# Designing a nanobody against OmpR

Our target is the transcriptional regulatory protein OmpR from the Pseudomonas fluorescens group.

Target sequence: MLAFDDWRLDMVSHRLFHIDGEEVILSGADFALLKLFLDHPQEILDRDTIGNATRGRDLMPLDRIVDMAVSRLRQRLRDTEKPPRLIRTVRGSGYQLAATVVASNGH

Starting nanobody, numbered sequentially along the chain: QVQLQESGGGLVQAGGSLRLSCAASGSISGIDFMGWYRQAPGKQRELVAVIDDVDTDYADSVKGRFTISRDNAKNTVYLQMDSLRPEDTAVYYCNAIKFDYYWGSYWGQGTQVTVSS

The two are predicted to dock like this:
């Protein structure tokens, strides 16, 4: 279980829980992108890094797809203020998770 | 695993309209994004429009003229192309992106759109 901001992510089941008890459903792409940010807390990740994070054969420029994937993940995380506070846009550089990440040993 | 079949291309006069369709079949569970790219002779393939379950996006050159839409029951995406210009002449490719441990990108064979002046 990884804890960040008001969220807890179960890494085995891929289930996302808010501290208020609500479960939010993640697609495979949502989970993969969230995991990338949680593996790099507070690091600026450029679009190439995000687009290639789970590296298979990716032959196409993905900048617009990355931006849409981040936008979708922000909606799942209730990160909908302007500007977003949790997954921040770093102009000219990429995206950054503005939270510490804590591994939970299960209680 | 994902098969994409485009239809709707053809020859049209400038100012005219066409509607492209792309039907997805095969292992379509878990498709995250669908969209349209185009490639004119001697040019790089460029994004035209993309759609997911939340939003759409367009290349600047087609905004206000093209509309992407999706019928989830038929696993089909459409590109409505209005106010066509000769510069829109290209092969249009349907694309699906499925994110399952890897970015999987699937392409149709393309459909020719020719806009005469």
């Amino acid at each position: 279980m990884l804890a960040f901001d008001d969220w807890r992510l179960d890494m085995v089941s891929h289930r996302l829980f808010h501290i208020d008890g609500e479960e939010v459903i993640l697609s495979g792409a949502d989970f993969a992108l969230l995991k990338l940010f949680l593996d790099h807390p507070q690091e600026i990740l450029d679009r190439d890094t995000i687009g290639n994070a789970t590296r298979g054969r990716d032959l196409m420029p993905l900048d617009r797809i990355v931006d849409m994937a981040v936008s979708r993940l922000r909606q799942r995380l209730r990160d909908t203020e302007k500007p977003p506070r949790l997954i921040r846009t770093v102009r000219g550089s990429g995206y950054q998770l503005a939270a510490t990440v804590v591994a939970s040993n299960g209680h | 695993q994902v098969q994409l079949q485009e239809s709707g291309g053809g020859l049209v006069q400038a100012g005219g309209s066409l509607r492209l369709s792309c039907a997805a079949s095969g292992s379509i569970s878990g498709i995250d994004f669908m969209g349209w790219y185009r490639q004119a002779p001697g040019k790089q393939r460029e994004l035209v429009a993309v759609i997911d379950d939340v939003d759409t996006d367009y290349a600047d050159s087609v905004k206000g003229r093209f509309t992407i839409s999706r019928d989830n029951a038929k696993n089909t995406v459409y590109l409505q192309m209005d106010s066509l210009r000769p510069e829109d002449t290209a092969v249009y490719y349907c694309n699906a992106i499925k994110f399952d441990y890897y970015w999987g990108s699937y392409w149709g064979q393309g459909t020719q759109v020719t806009v005469s002046s």

Every structure and binding outcome here comes from a predictive model, and none is measured.

## CDR2 and CDR3 side chains

We begin with p.Asp52Ile, and the modelled interaction gets much weaker than in our reference, the starting design. The binder's Asp52, in CDR2, rests against the target's Met68. Isoleucine might seem a natural partner for methionine, yet the model cannot place this candidate reliably. Perhaps the site needs the charge or the smaller size.

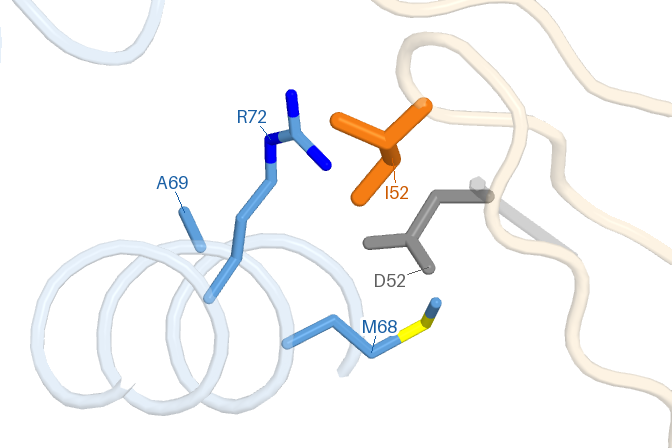
Here is p.Asp52Ile near target Met68, Ala69 and Arg72, with the old side chain gray, the new one orange and target residues blue. Dashes in these pictures mark polar contacts in a single prediction; some don't hold up in repeat predictions, and the text doesn't count them.

With p.Trp103Phe, in CDR3, we expect a weaker binder. The tryptophan only grazes the target's Thr54, and with the smaller ring there is no dependable pose. So slight a contact hardly explains the loss.

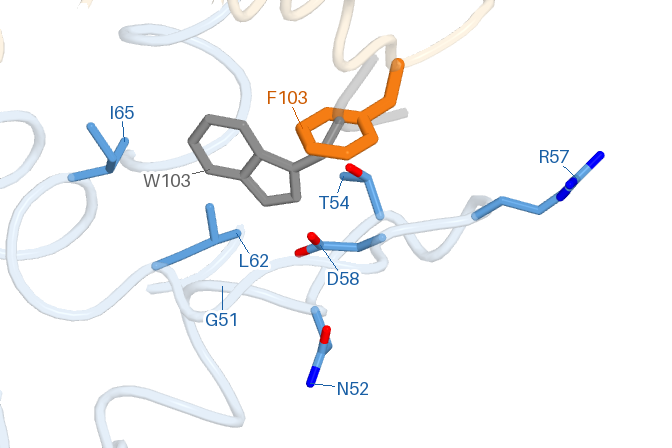
The p.Trp103Phe candidate is laid onto the reference pose, near target Thr54, Leu62 and Ile65.

## Around Arg72 and Arg76 of the target

The candidate p.Asp32Gln/p.Val50Leu/p.Asp53Trp is expected to be a much weaker binder. In CDR1, Asp32 hydrogen-bonds to target Ser27 and forms a salt bridge with Arg72. In CDR2, Asp53 pairs with target Arg72 and Arg76, while Val50 touches Ile65 and Met68. No settled pose emerges, plausibly because the arginines lose acidic partners.

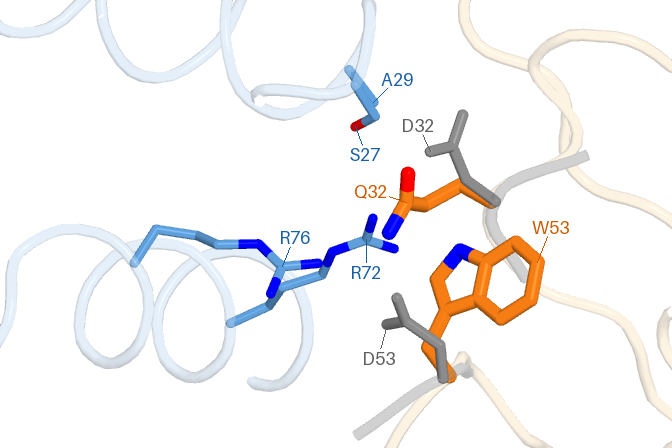
We see p.Asp32Gln and p.Asp53Trp with target Ser27, Ala29, Arg72 and Arg76.

For p.Asp32Ser/p.Val54Ile/p.Ser105Leu, the modelled interaction gets weaker, and the placement is uncertain. Serine cannot keep Asp32's salt bridge, and isoleucine adds bulk where Val54 meets target Arg72. Ser105, in CDR3, has no lasting contact to lose. The missing charge is a suspect, but it is not isolated.

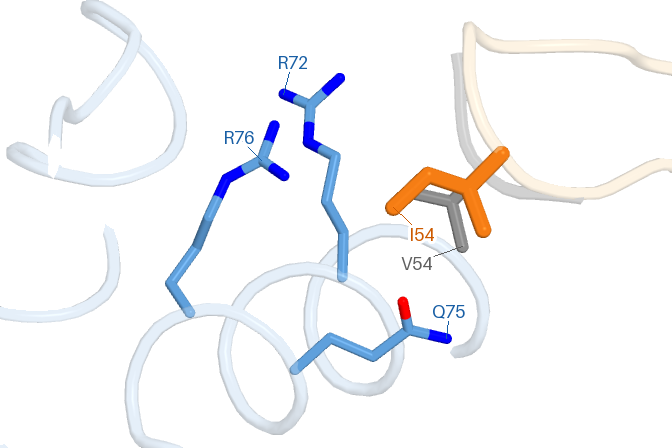
The candidate is overlaid on the reference pose, showing p.Val54Ile beside target Arg72, Gln75 and Arg76.

Next, p.Asp32Tyr/p.Asp53Ser/p.Asp55Ser makes the modelled interaction much weaker, with no trustworthy pose. The binder's Asp55 only brushes target Met68, but Asp32 and Asp53 both form salt bridges. Neutral hydroxyl groups are probably poor substitutes for carboxylates opposite these arginines.

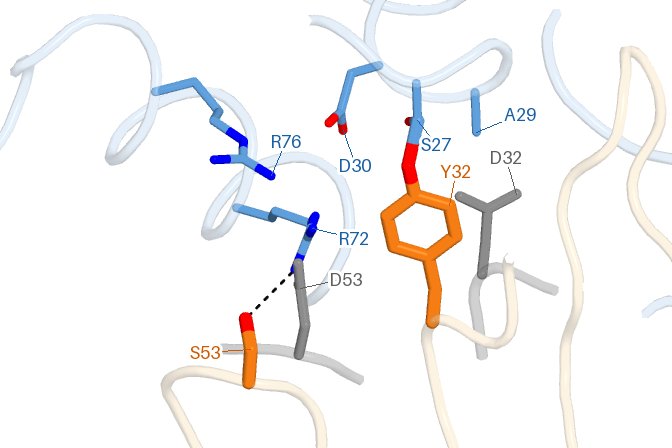
This view shows p.Asp32Tyr and p.Asp53Ser near target Ser27, Arg72 and Arg76.

## The target's Met68 and Ala29 patches

On its own, p.Val50Leu is expected to give a stronger binder. Valine touches target Ile65 and Met68, whereas leucine settles against Met68. Elsewhere, the binder's Tyr37 gains a hydrogen bond to the target's Met60 backbone, Leu47 reaches Pro61, and Asp32 nestles against Arg72. Target Arg64 loses its salt bridge to binder Asp60, but also the nearby like charge of Lys63. The longer hydrophobic side chain seems to reseat the nanobody, and this becomes our reference.

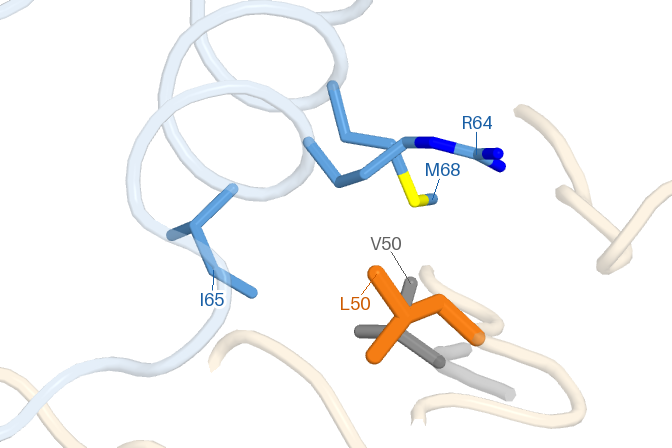
The mutation p.Val50Leu appears with target Arg64, Ile65 and Met68.

Add p.Asp32Glu/p.Trp103Phe/p.Gly104Ser, and the modelled interaction gets stronger. Glu32 keeps the bonds to target Ser27 and Arg72 and adds a hydrogen bond to the Ala29 backbone, perhaps through its longer reach. Trp103, by now well engaged, touches target Ala29, Thr54, Leu59, Ile65 and Ala69; phenylalanine gives up Ile65 and Ala69 and picks up Gly56. Position 104 makes no steady contact either way. Since p.Trp103Phe alone lost ground earlier, context may matter. We carry all three mutations forward.

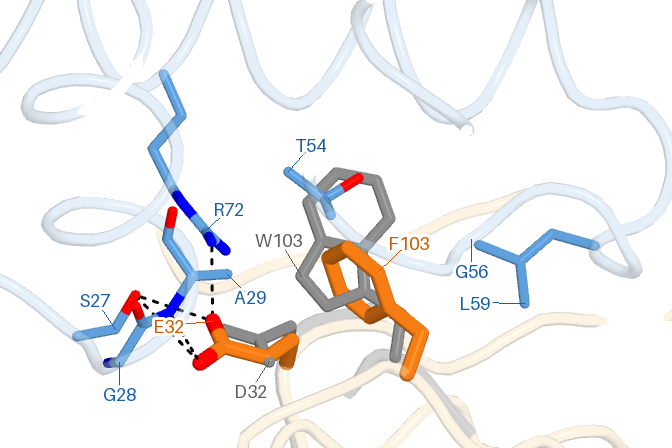
Here p.Trp103Phe and p.Asp32Glu are shown with target Ser27, Ala29, Thr54, Gly56, Leu59 and Arg72.

## Hydrophobic contacts along the interface

With p.Leu50Ile/p.Ile97Pro/p.Phe103Asn, we expect a much weaker binder. Position 50 touches target Ile65 and Met68 with either side chain. In CDR3, however, Ile97 lies against target Leu59 and Ile65, while proline only skims Arg55 and Ile65. Asn103 meets target Arg55 and Gly56 but abandons Ala29, Thr54 and Leu59, and the binder's Glu32 loses its bond to the Ala29 backbone. Reduced hydrophobic packing is a likely cause.

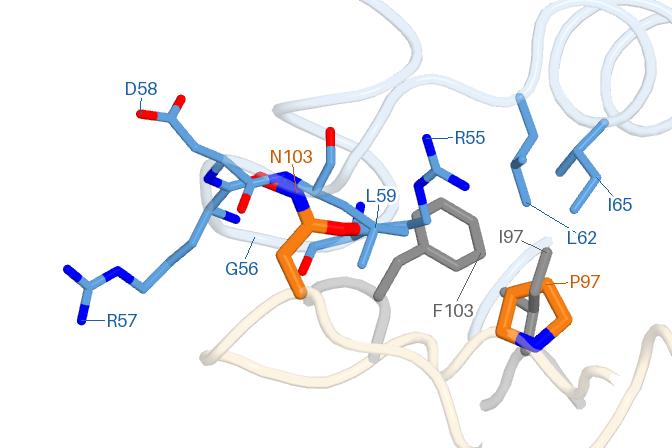
The reference is laid onto the new pose, showing p.Phe103Asn and p.Ile97Pro near target Arg55, Gly56, Leu59 and Ile65.

The modelled interaction also gets much weaker with p.Phe33Gly/p.Tyr58Glu/p.Phe99Arg, and the model finds no convincing arrangement. Phe33, in CDR1, covers target Ile65, Met68, Ala69 and Arg72. Phe99, in CDR3, covers target Gly28, Ala29 and Ala32, and Tyr58, in CDR2, bonds to Arg64 through its backbone. Glycine presumably leaves a hole and arginine brings charge to a nonpolar patch, but we cannot divide the blame.

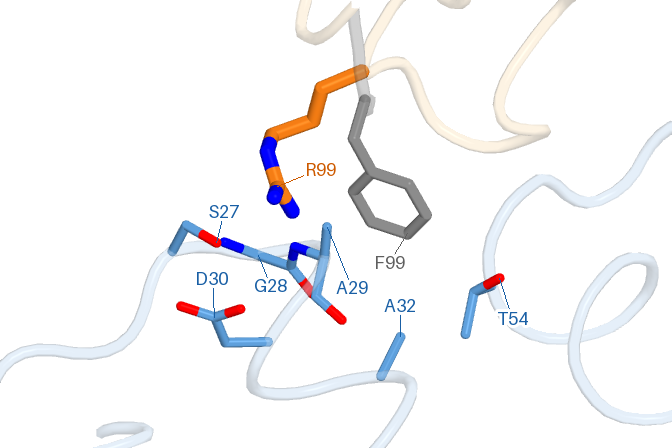
We see p.Phe99Arg near target Gly28, Ala29 and Ala32.

## CDR2 along the target's arginine-rich helix

The single mutation p.Asp53Tyr is expected to make a much weaker binder. In this reference, Asp53 forms a salt bridge with target Arg76. A bulky, neutral tyrosine cannot supply it, and the pose becomes unreliable. With nothing else changed, this suggests that the small acidic side chain matters here.

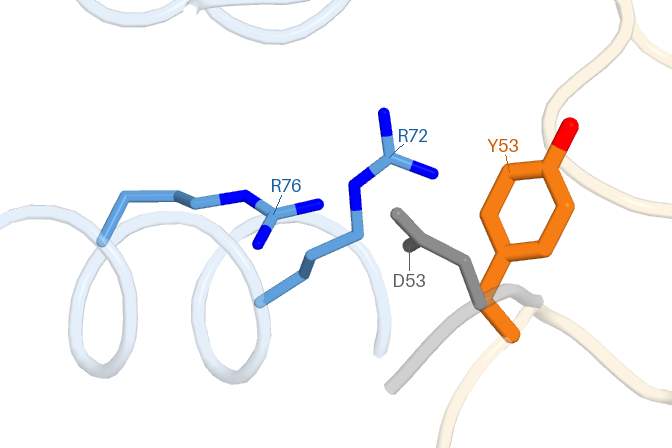
The mutation p.Asp53Tyr is drawn with target Arg72 and Arg76.

Under p.Val54Ala/p.Asp57Glu/p.Tyr58Phe, the modelled interaction gets much weaker, leaving no clear pose. Alanine trims Val54, which leans on target Arg72 and Gln75. Glutamate lengthens Asp57, the salt-bridge partner of target Arg64, and phenylalanine removes the hydroxyl of Tyr58. These mutations look conservative, so the loop may depend on precise geometry.

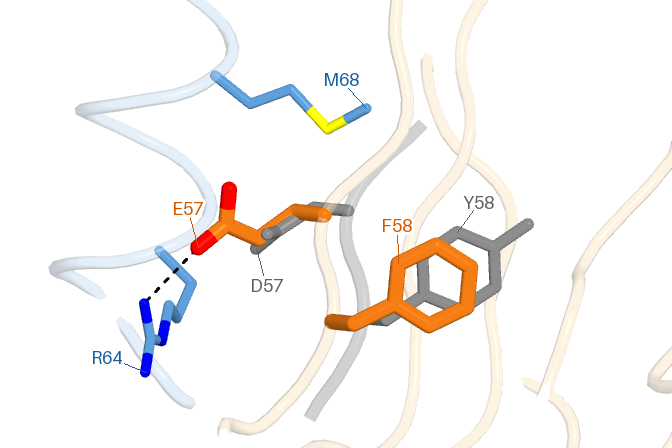
Here are p.Asp57Glu and p.Tyr58Phe beside target Arg64 and Met68.

A much weaker binder is expected from p.Asp53Arg/p.Val54Pro/p.Phe103Val, which the model cannot dock with confidence. Arginine reverses the charge facing target Arg76, proline constrains the backbone where Val54 meets Arg72 and Gln75, and valine removes the ring touching Ala29, Thr54, Gly56 and Leu59. Any of these could contribute.

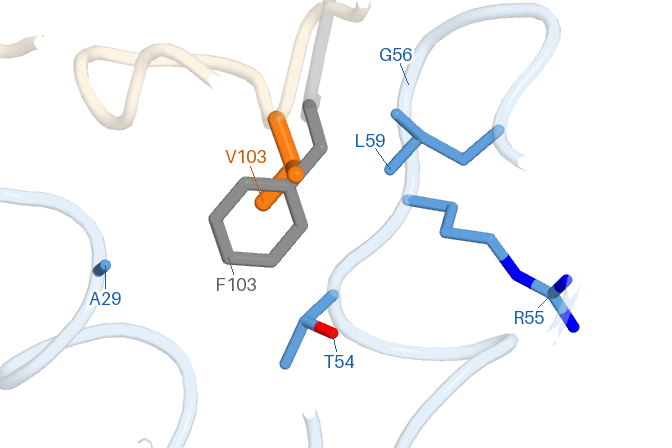
This close-up shows p.Phe103Val with target Ala29, Thr54, Gly56 and Leu59.

With p.Asp53Gly/p.Asp55Trp/p.Asp57Gly, the modelled interaction again gets much weaker, and the placement is doubtful. The glycines remove the acids that pair with target Arg76 and Arg64, and probably loosen the loop. Tryptophan adds bulk where Asp55 lightly touches target Met68, Ser71 and Gln75.

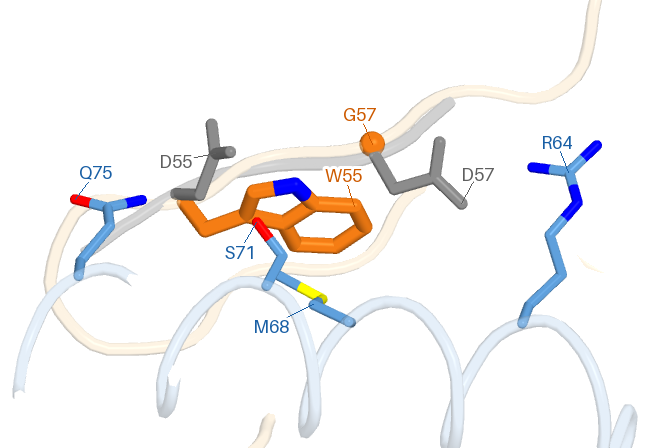
Laid onto the reference pose, p.Asp55Trp and p.Asp57Gly appear near target Arg64, Met68, Ser71 and Gln75.

## The edges of CDR3 and CDR2

Turning to p.Asp100Lys, we expect a weaker binder. Neither side chain at this CDR3 position holds a steady contact, although the binder's Phe103 slips away from target Gly56. The contacts offer little explanation, and the effect may be indirect.

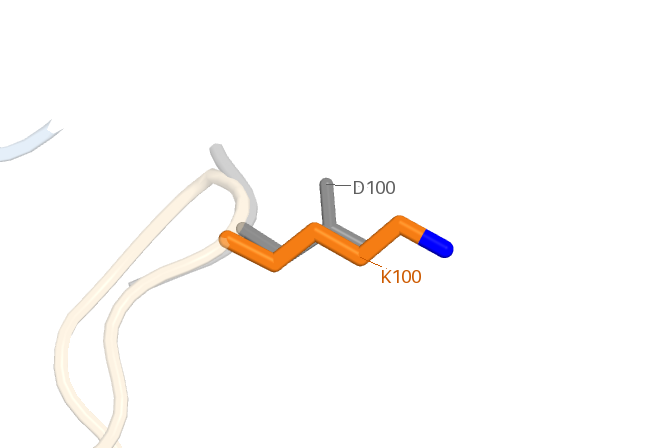
The mutation p.Asp100Lys is shown with no target residue close enough to draw.

For p.Asp55Asn/p.Lys98Ile/p.Asp100Lys, the modelled interaction gets stronger. Where Asp55 only skims the surface, Asn55 rests against target Met68 and hydrogen-bonds to Ser71. A neutral amide may suit this uncharged spot better. Positions 98 and 100 make no steady contact before or after. Since p.Asp100Lys alone was unfavorable, Asn55 is a plausible contributor, though Ile98 could act indirectly. All three enter the reference.

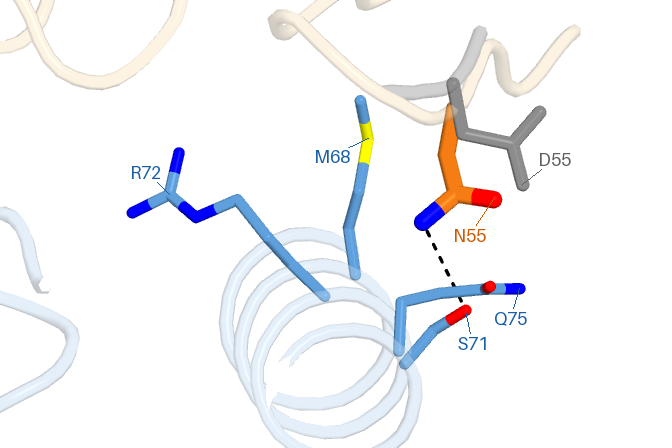
We see p.Asp55Asn with target Met68, Ser71, Arg72 and Gln75.

## CDR2 across from the target's Arg64 and Ser71

The candidate p.Tyr58Ala is expected to be a much weaker binder. Its backbone hydrogen bond to target Arg64 survives, but binder Asn55 leaves target Met68, and Glu32 loses a bond to the Gly28 backbone. Meanwhile, binder Leu50 gains contact with target Arg64, Tyr102 meets Gly56, and Phe103 trades packing against Gly56 for a backbone hydrogen bond. These shifts do not readily explain so large a loss; the tyrosine may support the nanobody's own shape.

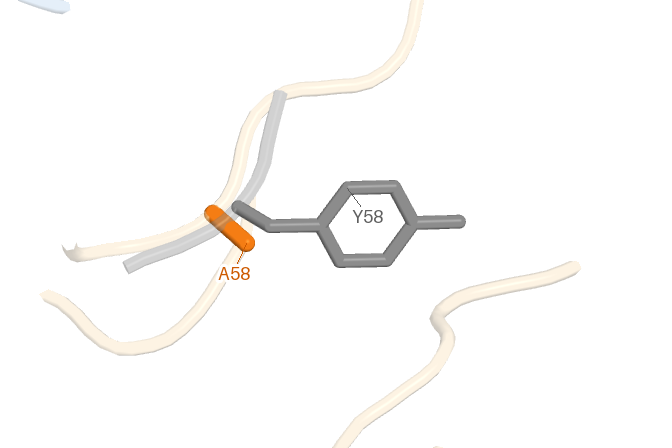
Here is p.Tyr58Ala, with no target residue near enough to be drawn.

With p.Asp53Tyr/p.Asn55Phe/p.Ala59Gln, the modelled interaction gets much weaker. Tyr53 touches target Ser27, Arg72 and Arg76 and hydrogen-bonds to Asp30, but the salt bridge is gone. Phe55 lies against target Ser71, Arg72 and Gln75, giving up the Ser71 hydrogen bond and the Met68 contact. Position 59 only grazes target Arg64 either way. Broader contact apparently fails to replace specific polar pairings.

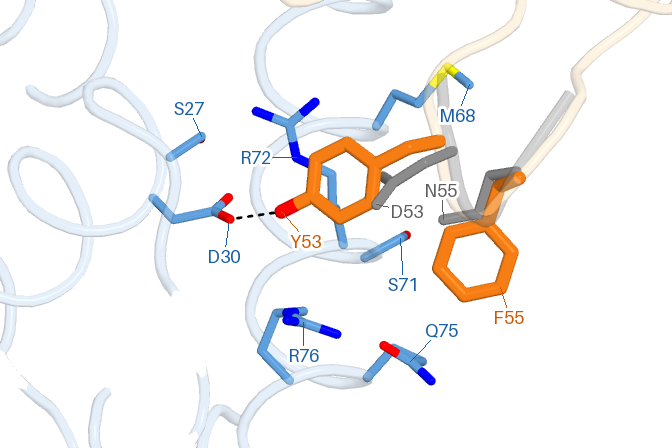
This view shows p.Asn55Phe and p.Asp53Tyr with target Asp30, Ser71, Arg72, Gln75 and Arg76.

## What OmpR wants from a binder

Our best design carries p.Asp32Glu/p.Val50Leu/p.Asp55Asn/p.Lys98Ile/p.Asp100Lys/p.Trp103Phe/p.Gly104Ser. It has a confidently predicted interface and is expected to be a much stronger binder than the starting nanobody.

Final sequence: QVQLQESGGGLVQAGGSLRLSCAASGSISGIEFMGWYRQAPGKQRELVALIDDVNTDYADSVKGRFTISRDNAKNTVYLQMDSLRPEDTAVYYCNAIIFKYYFSSYWGQGTQVTVSS

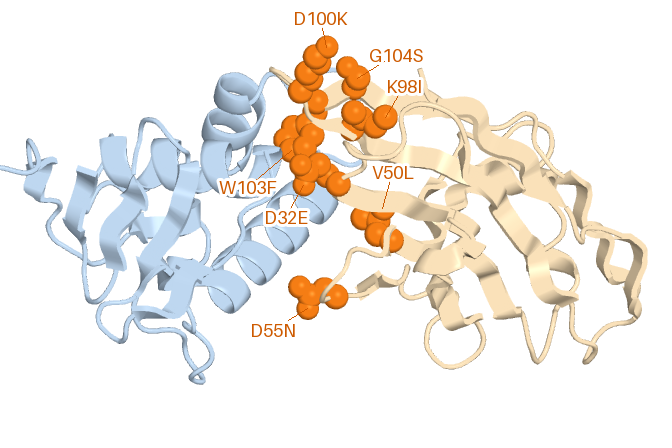
The whole final complex shows the target in pale blue, the binder in pale orange and the side chains that differ from the start as orange spheres.

The predictions favor acids opposite the target's arginines: binder Glu32 and Asp52 at Arg72, Asp53 at Arg76, and Asp57 at Arg64. The evidence is most direct for Asp52 and Asp53, where single substitutions are costly. Beside them, a small neutral amide at binder position 55 suits target Ser71.

They also favor hydrophobic cover. Binder Phe33 and Leu50 sit over target Met68, Ile97 over Leu59 and Ile65, and Phe99 and Phe103 around Ala29, while framework Tyr37 and Leu47 hold the target's Met60 and Pro61. Support for several of these comes only from contacts or combined mutations.

What the predictions discourage is neutralizing or reversing the arginine-facing acids, putting bulky rings at binder positions 53 and 55, thinning the hydrophobic contacts, and shrinking Tyr58 to alanine, even though its bond to the target runs through the backbone.